A binder that settles on the face of a β-sheet has two chemical tasks: to cover exposed nonpolar side chains, and to compensate the charged groups among them for the water they lose. The PepSY domain-containing protein from Planctomycetota presents such a face, with arginines lying beside leucine and aromatic residues, and the binder here is a nanobody. All structures and binding outcomes described below are computed rather than measured.

The target sequence, which may be one domain of the protein, is: MAAQKQEEKHPDHDKPVHPQMNGIVGEQVMHQLGQPSGLLRVQVRKLWEDRYRVNIFVGVDAACATVAHSYFLVVDGEGKIVASTPKITRKY

The starting nanobody is: QVQLQESGGGLVQPGGSLRLSCAASGSISSINNLGWYRQPPGKQREWVATILREGSIYYADSVKGRFAISRDNAKNTVYLQMNDLKPEDTAVYYCNADSPSGESWGQGTQVTVSS

In silico complex, binder last:
């Protein structure tokens, strides 16, 4: 193994970034959940294949942000949520 | 960010077993997704197994029934028990952790299944 950090020489573990799909997935989560008070950020992470994690950050500002909701998602090829863990229910 | 280090790889005959370990530099109890990926020779990295913080476990079809992912939060370690190994399981195996603050990868451990 080379002495260089593998993370800098590790392009094969990079996951593709799909900005349009992330937006589609995040908007569906928010549509189903509702918008909490103090919403700061909807973070969408592609994990593997058609699997995603969405984290909903809330707080008065970024220094006080907490994750109010976190969902593991299965989506179809068009970005429709077909399963979530936990189930997304309207809370707002 | 948690740092991850894999171990337990090696050379094994078809039908054999290996147990991979992934030691984390800090607590894994709050990490949302913990998983294993592998990169076979000349191929792209592919997903193998994931265990969620909530306890749900998922496997790639190619390993279902043969591999078992688990974790020990007290030891901050993730495991992959690999049974009935086949030549097509030959790959570098990587541990992965995903949390709101970021994603971490280990450096990988080589598994070679050969007669």
């Amino acid at each position: 193994m080379a002495a260089q950090k593998q993370e800098e020489k590790h392009p094969d573990h990079d996951k593709p970034v799909h900005p349009q799909m992330n937006g589609i997935v995040g908007e569906q989560v928010m549509h189903q959940l509702g918008q909490p008070s103090g919403l700061l950020r909807v973070q969408v992470r592609k994990l593997w294949e058609d699997r995603y994690r969405v984290n909903i950050f809330v707080g008065v500002d970024a220094a006080c942000a907490t994750v109010a909701h976190s969902y593991f998602l299965v989506v179809d090829g068009e970005g429709k949520i077909v399963a979530s863990t936990p189930k997304i229910t309207r809370k707002y | 960010q948690v740092q991850l280090q894999e171990s337990g790889g090696g050379l094994v005959q078809p039908g054999g077993s290996l147990r991979l370990s992934c030691a984390a530099s800090g607590s894994i109890s709050s990490i949302n997704n913990l998983g294993w990926y592998r990169q076979p020779p000349g191929k792209q990295r592919e997903w193998v197994a994931t265990i969620l913080r909530e306890g749900s476990i998922y496997y790639a079809d190619s390993v279902k029934g043969r591999f078992a992912i688990s974790r020990d939060n007290a030891k901050n370690t993730v495991y992959l028990q690999m049974n009935d190994l086949k030549p097509e399981d030959t790959a570098v195996y990587y541990c992965n952790a995903d949390s709101p603050s970021g994603e971490s990868w280990g450096q990988g451990t080589q598994v070679t299944v050969s007669s």

Numbering is sequential along each chain and follows no antibody scheme. Substitutions are always in the binder, and each candidate is compared with its parent, the best design so far.

The first candidate combines E54D in CDR2 with S101R in CDR3. Binder E54 forms a salt bridge with target R53, while binder S101 only grazes target R45. The candidate ranks far worse, with no reliable pose. The shorter aspartate may fail to reach the arginine, although its effect cannot be separated from that of S101R.

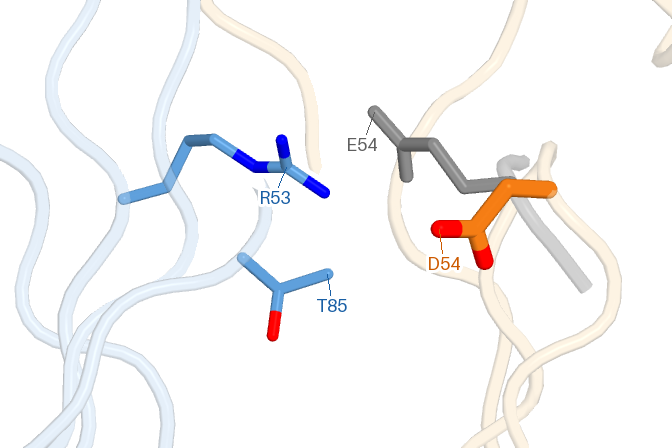
E54D on the parent's pose, with the old side chain gray, the new one orange, and target R53 and T85 blue. Throughout, dashed lines are the polar contacts of just the one model drawn; the text goes by what most predictions agree on, which may be fewer bonds.

T50S, L52F and Y58K alter the CDR2 residues that cover an aromatic patch: the threonine rests on target W48, the leucine on target F72, and the tyrosine on both. Computed binding drops sharply, and the nanobody cannot be placed with confidence. Removing a methyl group, enlarging the leucine and adding a charge may together spoil the fit against these rings.

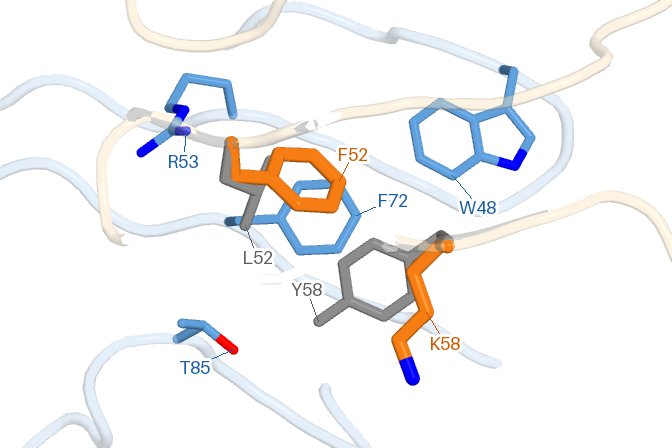
L52F and Y58K on the parent's pose, with target W48, R53, F72 and T85.

N33F, T50Y and Y58R come next. Binder N33, in CDR1, touches target L47 and hydrogen-bonds to target R53, and the other positions lie on the aromatic patch. The predicted loss is large, leaving no dependable complex. Phenylalanine cannot keep the hydrogen bond, and a tyrosine in place of the small threonine could crowd target W48.

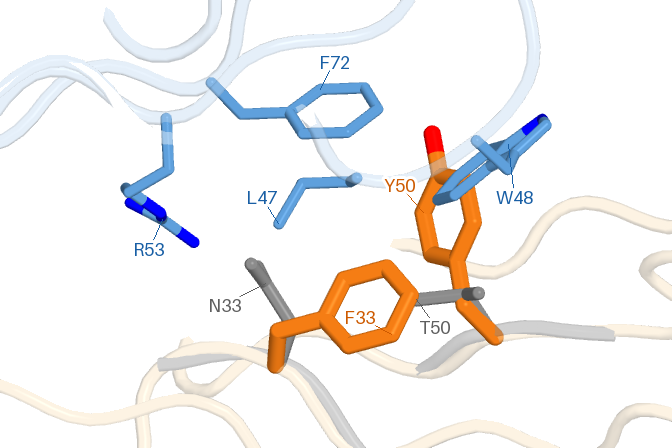
N33F and T50Y overlaid on the parent, near target L47, W48, R53 and F72.

N32Y, L52F and P100T reach across all three CDRs. The backbone of binder N32 hydrogen-bonds to target R53, that of binder P100 to target Q43 and R45, and the leucine meets target F72. This candidate ranks far worse and has no credible pose. Losing proline may loosen CDR3, while the added rings may lack room.

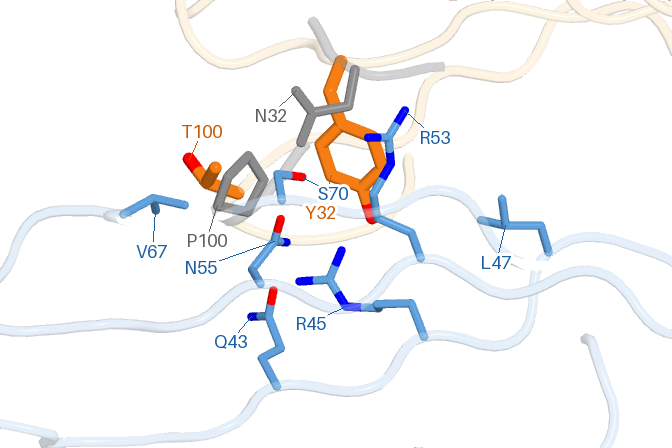
N32Y and P100T on the parent's pose, with target residues including Q43, R45 and R53.

N33K and Y58M replace a hydrogen-bond partner of target R53 and the ring lying on target W48 and F72. Computed binding falls steeply, and the arrangement of the chains becomes uncertain. Repulsion between the new lysine and the target arginine is a plausible cause, though the methionine may contribute.

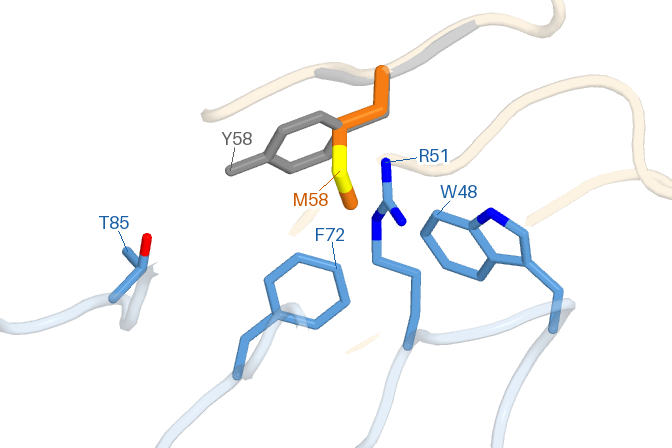
Y58M overlaid on the parent, beside target W48, R51, F72 and T85.

In E54V, Y58E and E103Q, the outgoing residues respectively pair with target R53, cover the aromatic patch and make no lasting contact. The result is a large predicted loss without a settled pose. Valine cannot form the salt bridge, and a carboxylate is probably costly to bury against aromatic rings.

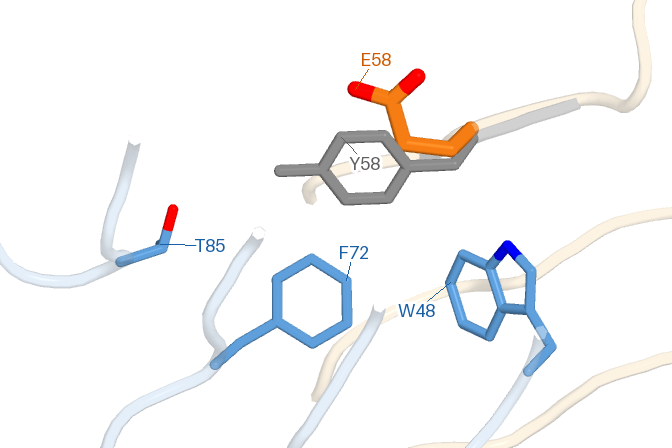
Y58E on the parent's pose, with target W48, F72 and T85.

Another candidate joins Y58E, on the aromatic patch, to D98S and S101E. Binder D98 forms a salt bridge with target R45, which binder S101 brushes. The combination ranks far worse, and no trustworthy complex emerges. A glutamate further along CDR3 apparently cannot make up for the combined removal of the aspartate and the tyrosine.

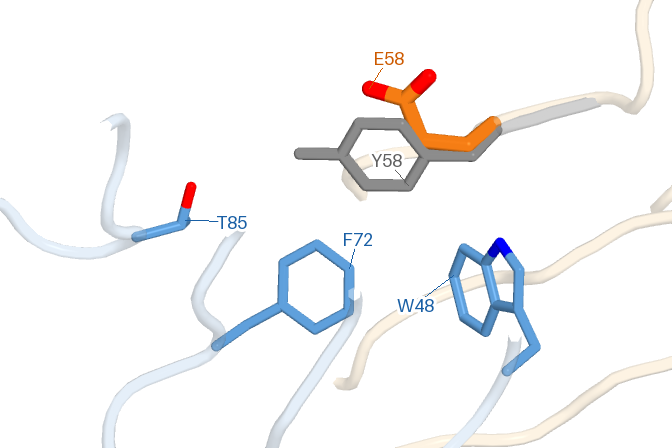
This candidate's Y58E overlaid on the parent, near target W48, F72 and T85.

T50D, L52I and Y58D return to the residues that cover target W48 and F72. Computed binding goes far down, with no well-defined pose. Aspartates pressed against this nonpolar surface would probably shed water with little compensation, and any effect of isoleucine's different branching is hidden among the other changes.

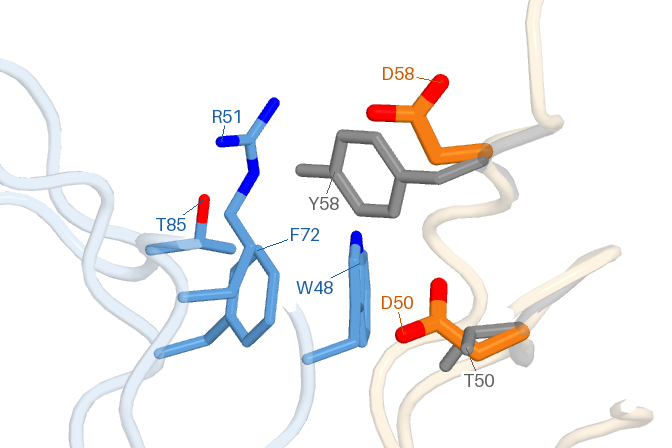
Y58D and T50D on the parent's pose, with target W48, R51, F72 and T85.

L52F and S101T enlarge the leucine on target F72 and the serine at the edge of target R45. A large predicted loss follows, and the nanobody's placement is unresolved. Since the serine contributes little contact, crowding by phenylalanine is the likelier explanation, but threonine could also disturb CDR3.

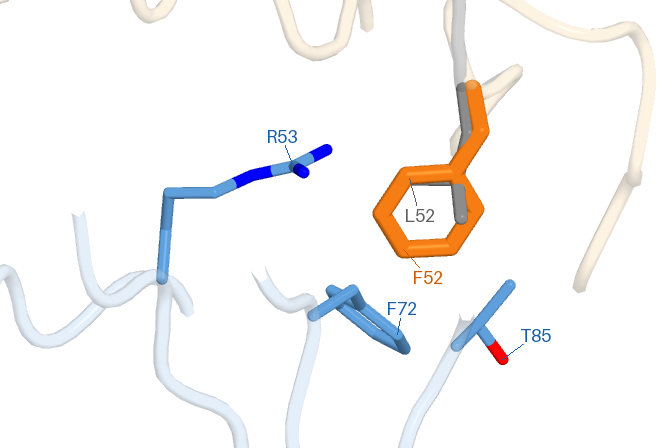
L52F overlaid on the parent, beside target R53, F72 and T85.

N32F, N33E and E54S all change partners of target R53, which the parent holds through backbone and side-chain hydrogen bonding and a salt bridge. The candidate ranks far worse and lacks a convincing pose. The new glutamate may be poorly placed to replace the one removed, especially next to a bulky phenylalanine.

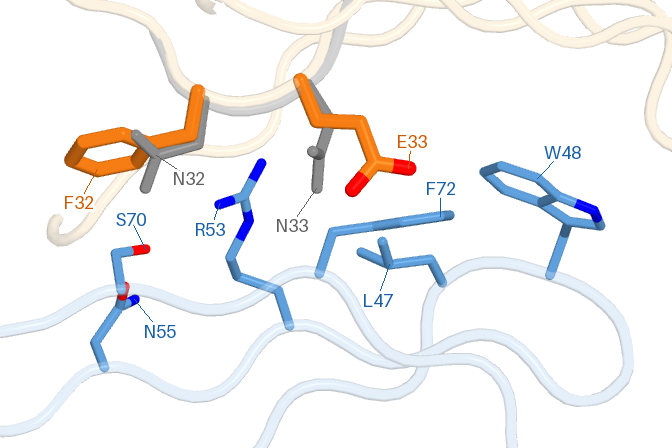
N32F and N33E on the parent's pose, with target residues including L47, R53 and N55.

T50I, D98L and S101L put aliphatic side chains in place of the threonine on target W48 and the aspartate and serine at target R45. Computed binding declines greatly, with no reliable complex to inspect. Added nonpolar surface probably cannot pay for depriving the arginine of its counter-charge.

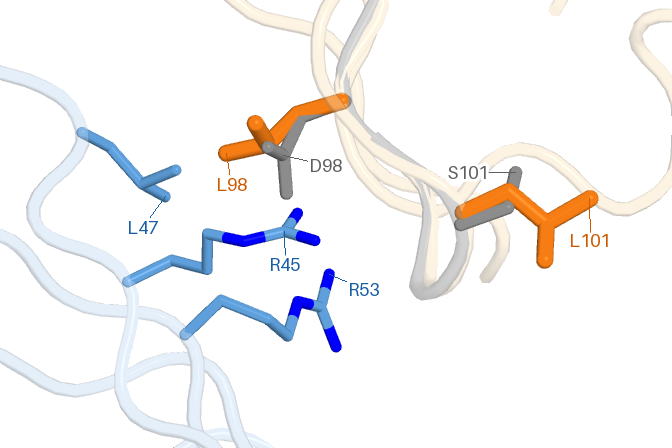
D98L and S101L overlaid on the parent, near target R45, L47 and R53.

N33D and S101R change the asparagine that touches target L47 and hydrogen-bonds to target R53, together with the serine near target R45. The candidate ranks far better and becomes the parent, carrying both substitutions forward. Binder D33 keeps the leucine contact and forms a salt bridge with target R53, while binder R101 hydrogen-bonds to the backbone of target A65. The pose shifts: target K15 now meets binder Y37 and pairs with binder D98, and binder R45 touches target D14. Backbone hydrogen bonds from binder N32 to target R53 and from binder P100 to target R45 are lost. Aspartate plausibly helps by adding a complementary charge in nearly the shape of asparagine. S101R also appeared in a losing candidate, so it does not guarantee a gain, and neither substitution is isolated here.

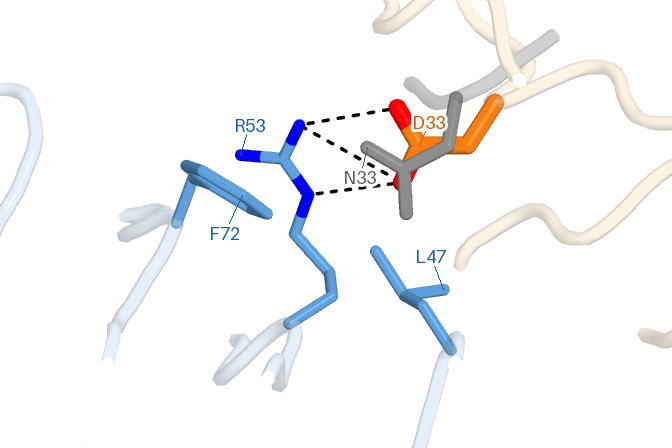
N33D with target L47, R53 and F72.

On this parent, L52R and R53E change the leucine on target F72 and a CDR2 arginine that sits close to the like charge of target R53. The predicted loss is large. Binder R52 still lies against target F72, but binder E53 finds no consistent partner. In the shifted pose, target R53 pairs with binder D98 in place of binder E54, while the links from binder D98 to target K15 and from binder P100 to target Q43 disappear. Any relief of repulsion seems outweighed by this rearrangement.

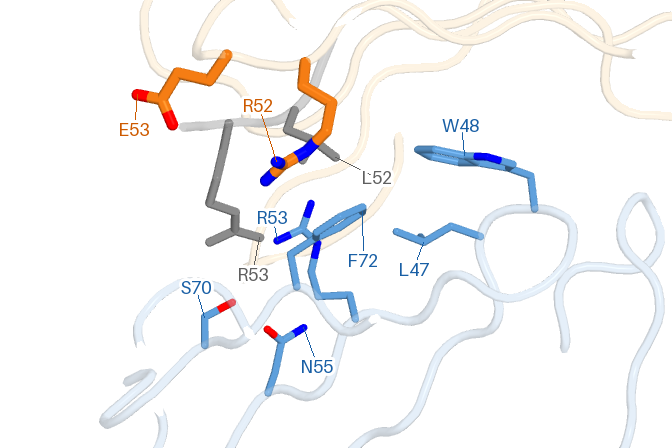
L52R and R53E with target residues including R53, S70 and F72.

D33G and Y58R replace the aspartate paired with target R53 and the tyrosine on target W48 and F72. Computed binding drops heavily, and no pose is dependable. Glycine gives up the salt bridge, and the added arginine probably suits neither the rings nor the positive charges near them.

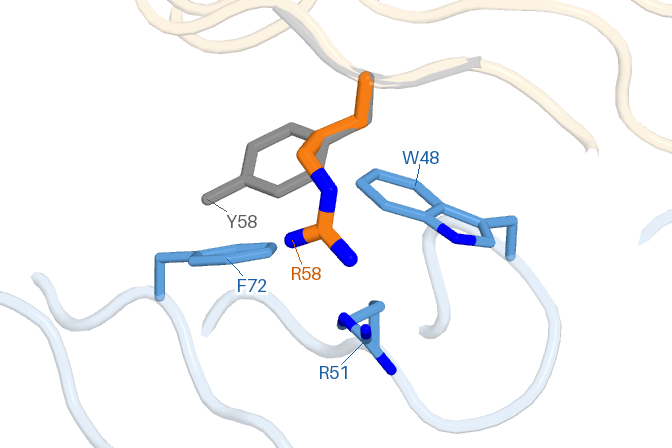
Y58R on the parent's pose, with target W48, R51 and F72.

L52F is next paired with G102I, changing the contact with target F72 and a CDR3 glycine that skims target R45. The pair ranks far worse, leaving the complex ill-defined. Every candidate containing L52F has lost, which suggests limited room there, although isoleucine could also restrict a loop conformation that glycine allows.

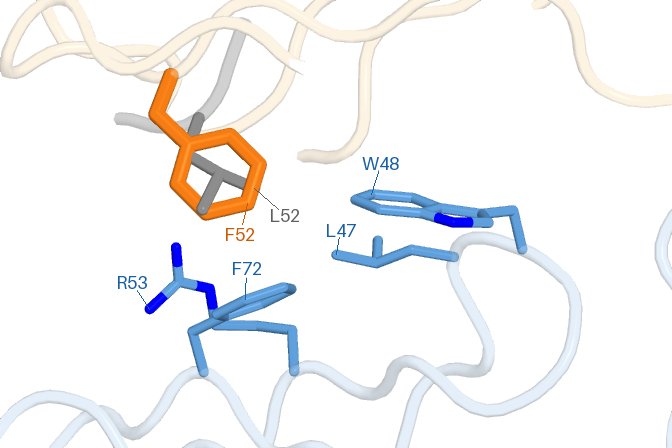
L52F overlaid on the parent, near target L47, W48, R53 and F72.

D98T, P100H and E103A all lie in CDR3. The aspartate pairs with target K15 and R45, the proline contacts target Q43, N55, F57 and V67, and the glutamate pairs with target K15 while lying near the like charge of target D12. Computed binding goes down. Binder T98 rests on target L47, binder H100 keeps the proline's contacts except target N55, and binder A103 merely brushes target R45. The pose moves, losing packing at target D14 and K15. The missing salt bridges are the likeliest cause.

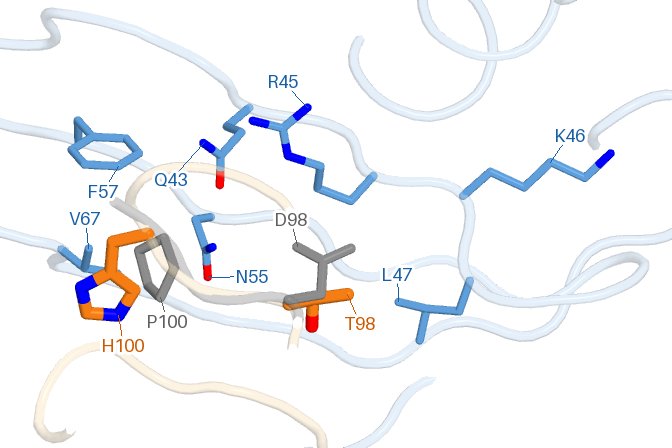
P100H and D98T with target residues including Q43, R45, L47 and F57.

E54D and D98G shorten the acid paired with target R53 and remove the one paired with target K15 and R45. This brings a large predicted loss. Binder D54 holds no stable contact, and binder G98 scarcely reaches target R45. As the pose shifts, binder E103 switches from target K15 to target R45, and binder Y37 and W105 leave that lysine. The substitute pairing appears insufficient, and the idle aspartate suggests that reach matters as well as charge.

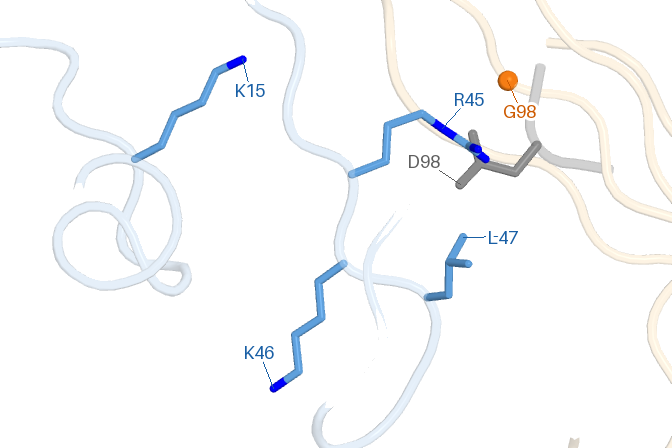
D98G with target K15, R45, K46 and L47.

R53K, Y58V and N96W replace the arginine near target R53, the tyrosine on target W48 and F72, and a CDR3 asparagine hydrogen-bonded to target K15. The candidate ranks better, and all three substitutions are kept. Binder K53 lies against target R53 and S70, binder V58 retains the contact with target W48, and binder W96 covers target L47 and W48. A shift in pose brings binder E54 onto target P86, while contacts with target D14 and K15 are lost. The indole may bury enough nonpolar surface to offset the smaller valine, and lysine may fit beside the target arginine more easily, but their contributions cannot be separated.

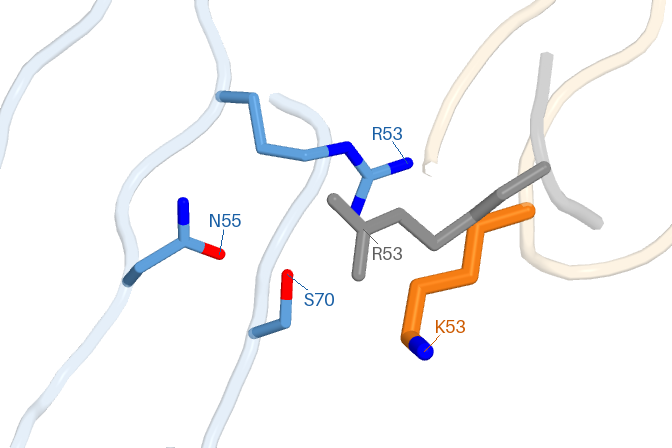
R53K with target R53, N55 and S70.

This candidate is the best design overall. It carries N33D, R53K, Y58V, N96W and S101R, ranks far better than the starting nanobody, and has a confidently predicted interface.

Its sequence is: QVQLQESGGGLVQPGGSLRLSCAASGSISSINDLGWYRQPPGKQREWVATILKEGSIVYADSVKGRFAISRDNAKNTVYLQMNDLKPEDTAVYYCWADSPRGESWGQGTQVTVSS

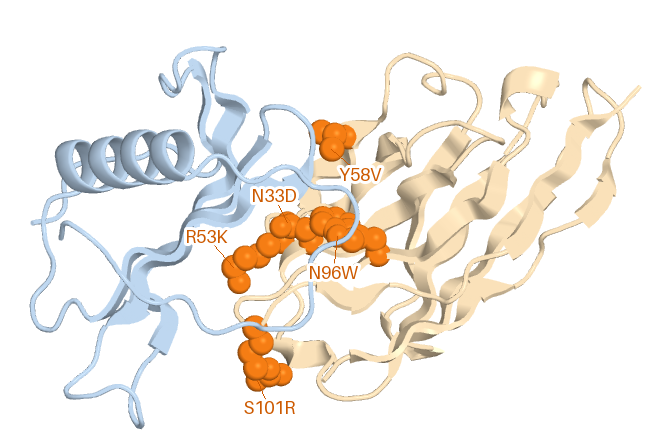
The final complex, with the target pale blue, the binder pale orange, and side chains that differ from the start as orange spheres.

Because no substitution is tested alone, the preferences of this site remain inferences. The predictions favor acids of suitable length facing its arginines: aspartate at binder position 33 and glutamate at 54 for target R53, and aspartate at binder position 98 for target R45. They also favor uncharged, closely fitting cover for target L47, W48 and F72, supplied by binder W47, T50, L52, V58 and W96. Hydrogen bonds from binder Y37 to the backbone of target L47, and from the backbones of binder S99 and P100 to target R45 and Q43, complete the interface. Contacts with target D14 and K15 appear more expendable, and binder position 58 need not be aromatic, at least alongside K53 and W96.

The predictions disfavor combinations that remove those acids, shorten binder E54, replace binder L52, or put a charge at binder position 50 or 58. They favor a binder that meets target R45 and R53 with carboxylates within reach and keeps a snug, largely nonpolar surface over the neighboring rings.